# Mutating a minibinder against a PA2169 family protein

The target is a PA2169 family four-helix-bundle protein from Sphingomonadales.

Target sequence: MAAAGNTLDDARKEYNNCLVELHNENVEAKTSASGFRKIADEGCAEERKKYTSIMIAEEKRYGSNQAEATDYANEEADGVAAYIKSAFAENADKGIKLVPEQ

Starting binder: MTEEEAEARRRQEARRYNFQQEAELEELMERLAGLDDDDGEEREELLRQVRERIQALAHREGFDPEKIARYWKKLKRLQ

In silico complex, binder last:
Amino acid sequence: MAAAGNTLDDARKEYNNCLVELHNENVEAKTSASGFRKIADEGCAEERKKYTSIMIAEEKRYGSNQAEATDYANEEADGVAAYIKSAFAENADKGIKLVPEQ
Amino acid sequence: MTEEEAEARRRQEARRYNFQQEAELEELMERLAGLDDDDGEEREELLRQVRERIQALAHREGFDPEKIARYWKKLKRLQ
């Protein structure tokens, strides 16, 4: 079940977990919500690129052109990051940390 | 654990559950894509399971309908 290989989901998990670590570090550092949004936008670039590259390749295999696949992949990656940014805005002043996925 | 921590944990777990459901759907779609053209019985069973999973996700409150449309588009490409 959950042990089966899923290259796309593994890459999403790696991007998520990198952002979770960034979130927790900035909770400790007492970074502002606006500051964290910039840090998250620029952070975990290698993990984001891997995730979007795999998704672009899959979307093209299913019939999307390059532009369509790229837009969708960025939308999905932005969704992963948006959750973490929103959680930071709610959690940081309370010292609440997130848990990475296994 | 405070109530705020518990709520944050529940939100994180709910999000993880949704990703897990999507990952399982994606695995079924990859299995379907990898079948030989003539594996009819397994193909029909996988098609049934994929359709059922997309419909289940579509009925989840707040699940993105654009993403559902993309899952249907992917399935159509495999048929």

All structures and binding effects described here are computed predictions, not measurements.

## Lys67Phe

Q: In the binder's third helix, Lys67 forms a salt bridge with target Glu76. Does Lys67Phe undermine the parent sequence, meaning the best design so far?

A: Yes, predicted binding falls sharply. Phe67 rests against target Tyr72, an aromatic contact that apparently cannot replace the charge pair.

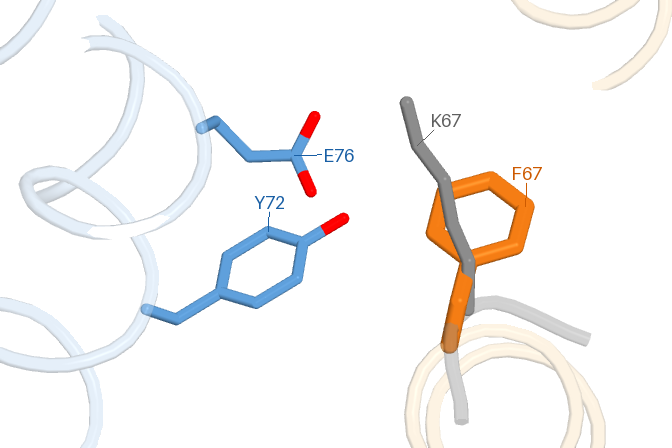
Lys67Phe near target Tyr72 and Glu76, with the old side chain gray, the new one orange and target residues blue. Here and below, any dashes link polar atoms that lie close in one sampled model; the description keeps to bonds found in a majority of the models.

## Arg15Met/Glu26Ser/Lys67Tyr

Q: In the binder's first helix, Arg15 touches target Tyr83 and hydrogen-bonds to target Asn16 and the Val80 backbone, while Glu26 grazes target Asn6 and Leu8. Lys67 pairs with target Glu76. True or false: Arg15Met/Glu26Ser/Lys67Tyr should boost affinity.

A: False; predicted affinity drops. Met15 keeps only target Tyr83, Ser26 hydrogen-bonds to target Glu58, and Tyr67 bonds to the target's Glu75 backbone. The lost salt bridge may contribute, though no mutation is isolated.

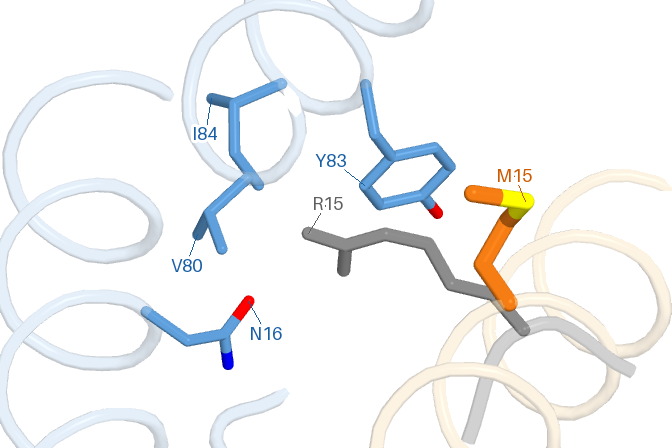
Arg15Met with target Asn16, Val80, Tyr83 and Ile84.

## Glu27Arg

Q: First-helix Glu27 lies against target Asn6. Would binding be better or worse after Glu27Arg?

A: Neither; it is predicted to be similar, so the parent sequence stays. Arg27 only brushes Asn6, suggesting that charge matters little here.

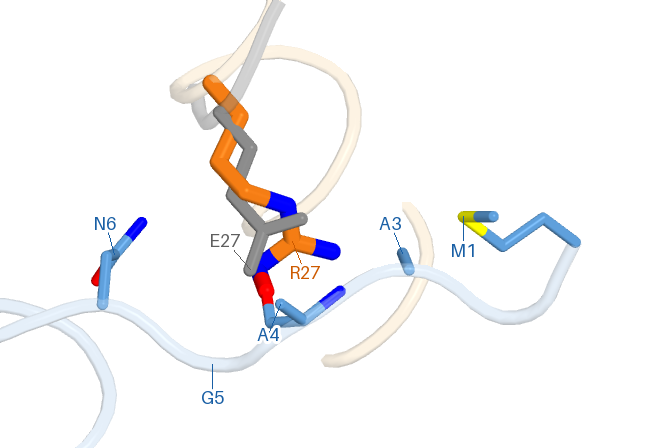
Glu27Arg near target Met1, Ala3 and Asn6.

## Arg70Ile

Q: Third-helix Arg70 forms a salt bridge with target Glu59 and leans on target Tyr72. Does Arg70Ile make the binder less effective?

A: No, it is modelled as about equally effective, but is not kept. Ile70 loses the bridge and retains Tyr72, so nonpolar packing may compensate.

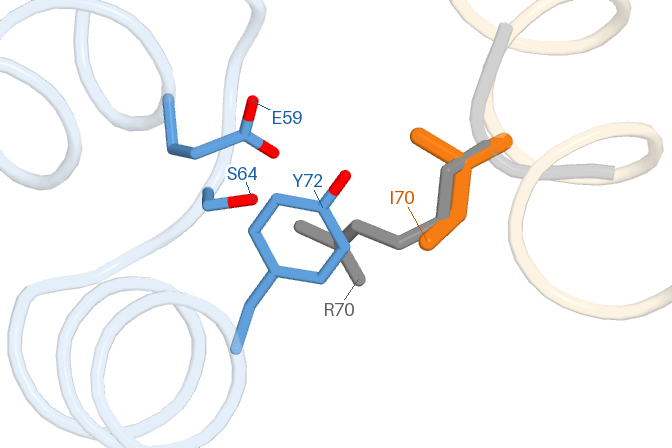
Arg70Ile with target Glu59, Ser64 and Tyr72.

## Arg70Gln

Q: After Arg70Gln replaces that same partner of target Glu59 and Tyr72, does the binder bind more or less avidly?

A: Less avidly, the prediction suggests. Gln70 also retains Tyr72 without the bridge, and binder Gln12 loses a backbone hydrogen bond to target Tyr83. Polar glutamine may compensate less well than isoleucine.

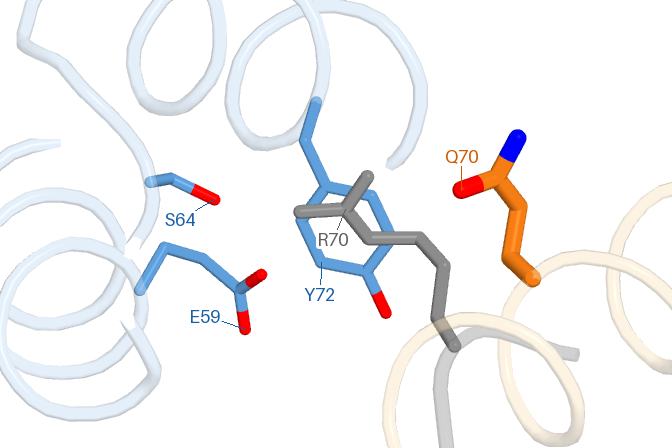
Arg70Gln with target Glu59, Ser64 and Tyr72.

## Arg11Tyr/Lys74Glu/Leu78Arg

Q: Binder Arg11 and Lys74 form salt bridges with target Glu90 and Glu59 respectively, and Lys74 and Leu78 touch target Tyr62. Does Arg11Tyr/Lys74Glu/Leu78Arg undermine the parent sequence?

A: Yes, severely in the prediction. No reliable bound arrangement emerges, so the new contacts are unknown. Removing both positive charges and placing an acid near Glu59 are plausible causes.

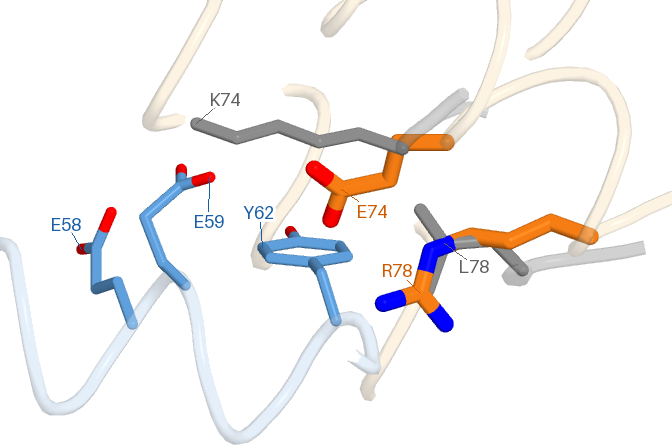
Lys74Glu/Leu78Arg overlaid on the parent's pose, near target Glu58, Glu59 and Tyr62.

## Lys67Tyr/Lys73Gln/Lys74Tyr

Q: Binder Lys67 and Lys74 pair with target Glu76 and Glu59, while Lys73 has no lasting partner. True or false: Lys67Tyr/Lys73Gln/Lys74Tyr should raise affinity.

A: False; computed affinity plunges. This candidate cannot be placed with confidence, perhaps because its third helix loses so much positive charge opposite an acidic surface.

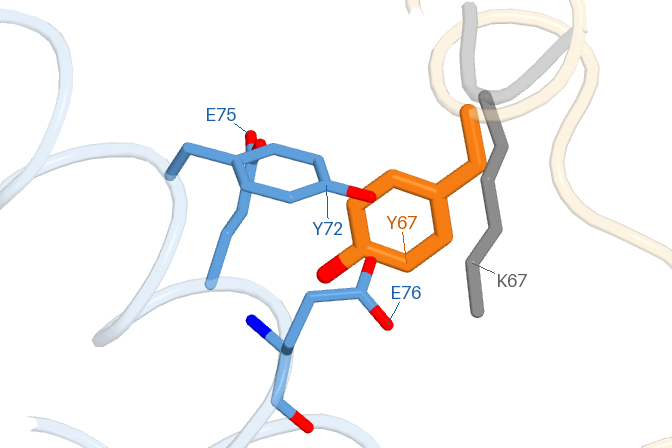
Lys67Tyr overlaid on the parent's pose, near target Tyr72, Glu75 and Glu76.

## Glu27Tyr

Q: Would binding be better or worse after Glu27Tyr puts a ring at the position touching target Asn6?

A: Neither; it is expected to be similar. Tyr27 meets target Ala2 instead, apparently an even trade, and the parent sequence stands.

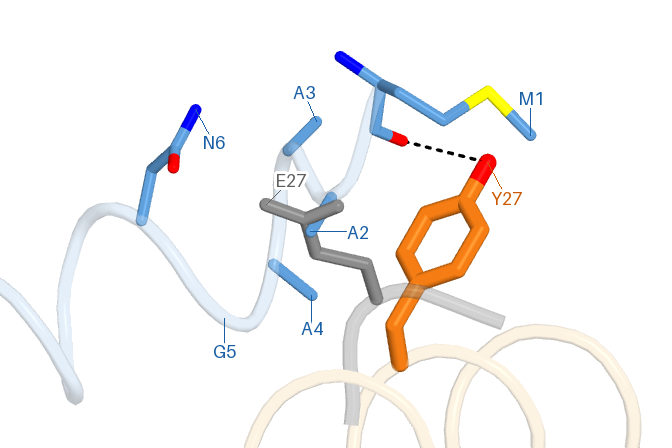
Glu27Tyr beside target Met1 through Asn6.

## Gln12Phe/Ala23Thr/Ala33Tyr

Q: Binder Gln12 nestles against target Tyr83, Leu98 and Val99, hydrogen-bonding to Tyr83 and the Val99 backbone. Ala23 contacts target Asn6 and Asp9, and Ala33 skims target Arg61 and Tyr62. Does Gln12Phe/Ala23Thr/Ala33Tyr make the binder less effective?

A: Yes, it is predicted to be far less effective, and its placement is uncertain. Phenylalanine cannot supply glutamine's side-chain hydrogen bonds, though any of these larger residues could crowd the interface.

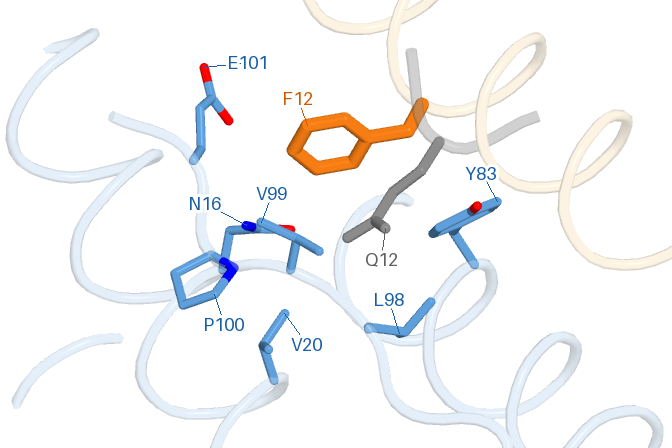
Gln12Phe among target residues including Tyr83, Leu98 and Val99.

## Glu5Asp/Glu26Leu/Leu78Gln

Q: Binder Glu5 touches target Ile96, Glu26 grazes target Asn6 and Leu8, and Leu78 sits against target Tyr62. After Glu5Asp/Glu26Leu/Leu78Gln, is binding more or less avid?

A: Much less avid, as modelled. Asp5 keeps Ile96 and Leu26 brushes Leu8, but Gln78 scarcely reaches Tyr62. Lost nonpolar contact with that ring is a plausible, unisolated cause.

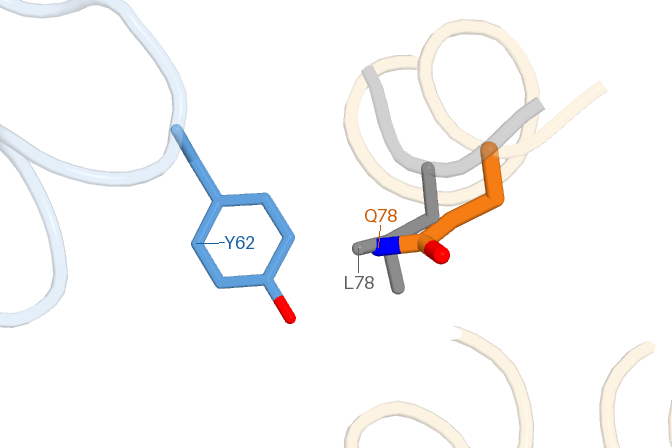
Leu78Gln beside target Tyr62.

## Phe19His/Glu30Arg/Arg77Glu

Q: Binder Phe19 lies against target Arg12, Glu30 pairs with target Arg61 near target Glu58, and Arg77 touches target Tyr62. Does Phe19His/Glu30Arg/Arg77Glu undermine the parent sequence?

A: Yes, predicted binding is far weaker, with no dependable model of the complex. The charge reversals may be responsible, since Arg30 would face the positive Arg61.

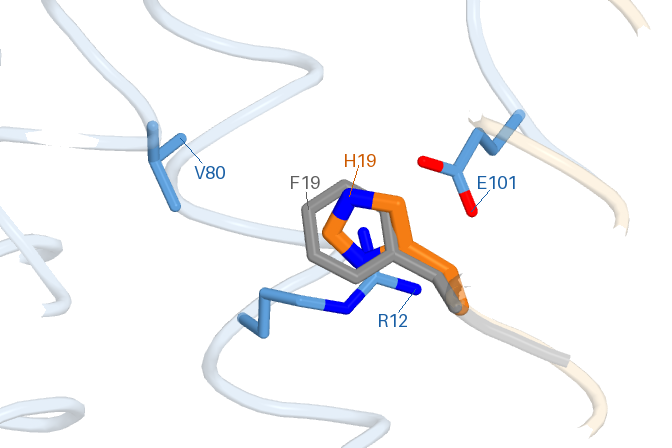
Phe19His overlaid on the parent's pose, near target Arg12, Val80 and Glu101.

## Glu27Ala

Q: True or false: Glu27Ala, which trims the side chain touching target Asn6, should boost affinity.

A: False; predicted affinity stays level, and the parent sequence remains. Ala27 makes only faint contact with target Ala3 and Asn6. Tolerance of arginine, tyrosine and alanine suggests this position contributes little.

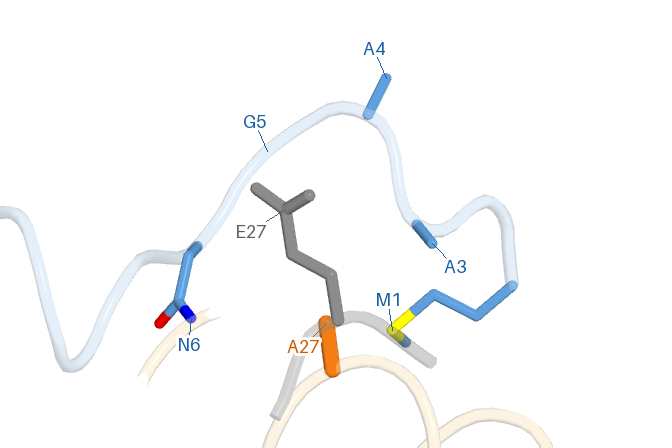
Glu27Ala near target Ala3 and Asn6.

## Arg15Phe

Q: Binder Arg15 hydrogen-bonds to target Asn16 and Val80 and touches target Tyr83. Does Arg15Phe make the binder less effective?

A: No, it is computed to be about as effective, and is not adopted. Phe15 keeps only Tyr83, but binder Arg16 gains bonds to target Val99 and Glu101, and Phe19 reaches target Val80. These gains may offset the losses.

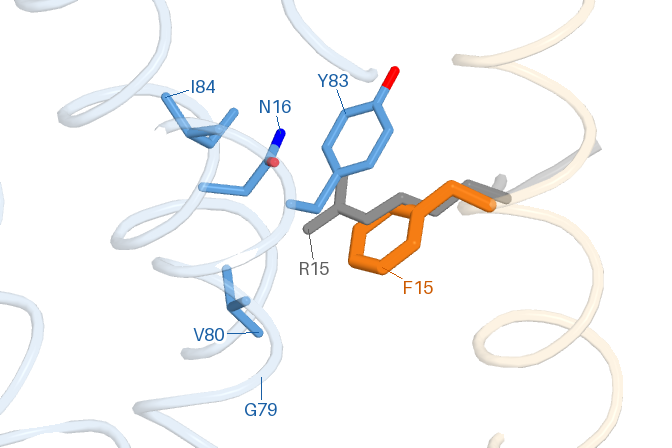
Arg15Phe with target Asn16, Val80 and Tyr83.

## Glu4Lys/Glu5Pro/Glu66Leu

Q: Binder Glu4 and Glu5 touch target Lys94 and Ile96 respectively, while Glu66 sits near the like-charged target Glu75. After Glu4Lys/Glu5Pro/Glu66Leu, is binding more or less avid?

A: Far less avid, by prediction, and no trustworthy placement is found. Lys4 may repel Lys94 and proline may distort the first helix, outweighing any relief near Glu75.

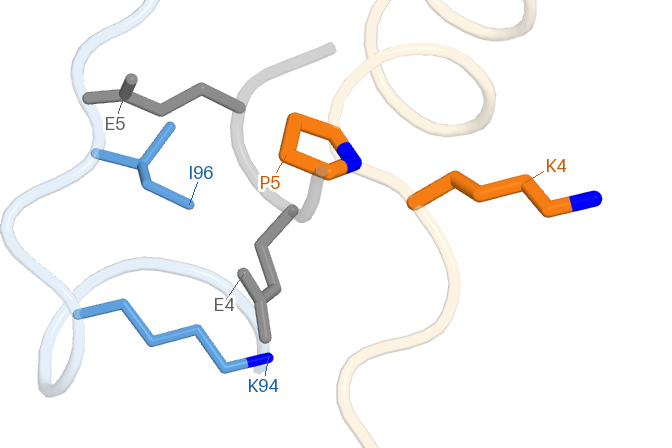
Glu4Lys/Glu5Pro overlaid on the parent's pose, near target Lys94 and Ile96.

## Ala23Ile

Q: First-helix Ala23 touches target Asp9, and its backbone hydrogen-bonds to target Asn6. Does Ala23Ile undermine the parent sequence?

A: Yes, modelled binding weakens. Ile23 keeps Asp9 but loses the hydrogen bond, and binder Arg15 loses its bond to target Asn16. The branched side chain may nudge the helix out of position.

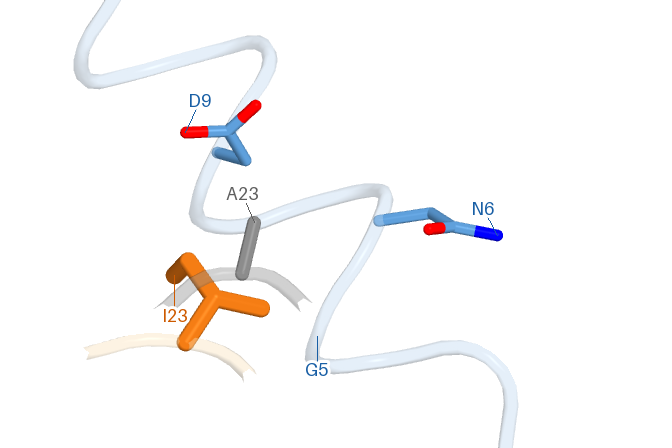
Ala23Ile with target Gly5, Asn6 and Asp9.

## Arg16Tyr

Q: First-helix Arg16 rests against target Glu101. True or false: Arg16Tyr should boost affinity.

A: True; predicted affinity rises greatly, and this candidate becomes the parent sequence. Tyr16 hydrogen-bonds to target Asn16 and the Val99 backbone while lying against target Pro100 and Glu101. Binder Glu30 also gains a hydrogen bond to target Tyr62. Tyrosine probably suits this site by offering both a flat ring for the target's loop and a polar hydroxyl.

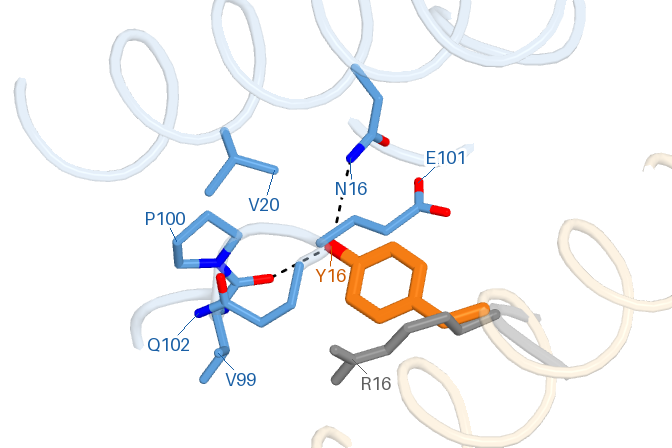
Arg16Tyr with target Asn16, Val99, Pro100 and Glu101.

## Phe19Asn/Glu22Ala/Ala33Leu

Q: In the parent sequence carrying Tyr16, Phe19 touches target Arg12, while Glu22 and Ala33 lack persistent partners. Would binding be better or worse after Phe19Asn/Glu22Ala/Ala33Leu?

A: Better, the prediction says, and all three are kept. Asn19 retains Arg12 and hydrogen-bonds to target Glu101, Leu33 settles against target Arg61 and Tyr62, and Ala22 stays unengaged. Binder Met29 and Glu30 gain contacts with Tyr62, although Arg15 loses its bond to target Val80 and Arg77 leaves target Gly63. The added bonding and packing may both help, but their shares cannot be separated.

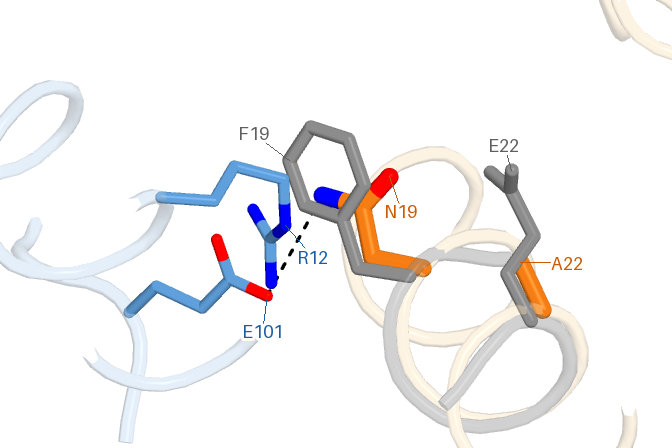
Phe19Asn/Glu22Ala with target Arg12 and Glu101.

## What this target wants

The best design overall carries Arg16Tyr/Phe19Asn/Glu22Ala/Ala33Leu and is predicted to bind far better than the start, in a confidently modelled complex.

Final binder: MTEEEAEARRRQEARYYNNQQAAELEELMERLLGLDDDDGEEREELLRQVRERIQALAHREGFDPEKIARYWKKLKRLQ

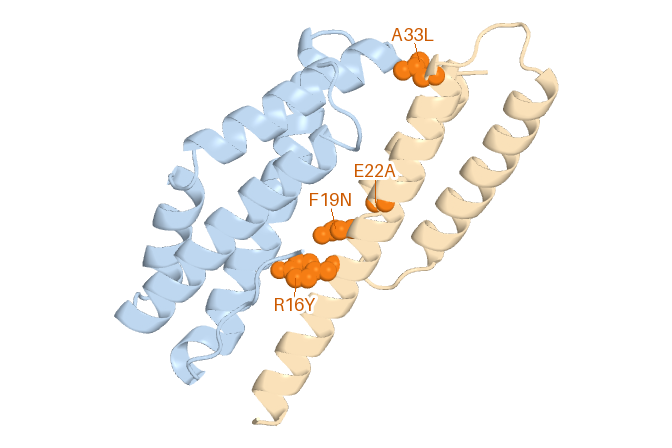
The final complex, with the target pale blue, the binder pale orange and the mutated side chains as orange spheres.

On the binder's first helix, the predictions most clearly favor tyrosine at 16, against the target's Val99 to Glu101 loop. They also favor a small residue at 23 and, on evidence from combined mutations only, hydrogen-bonding Gln12 and Asn19, with leucines at 33 and 78 against target Tyr62.

On the third helix, they favor positive charge facing the target's acids: Lys67 for Glu76 and probably Lys74 for Glu59. Binder position 70 accepts arginine or isoleucine, 15 accepts arginine or phenylalanine, and 27 tolerates every replacement tried.

The predictions disfavor aromatics at 67, glutamine at 70 and isoleucine at 23. Every candidate reversing a charge at binder position 4, 30, 74 or 77 also fares far worse, though always alongside other mutations.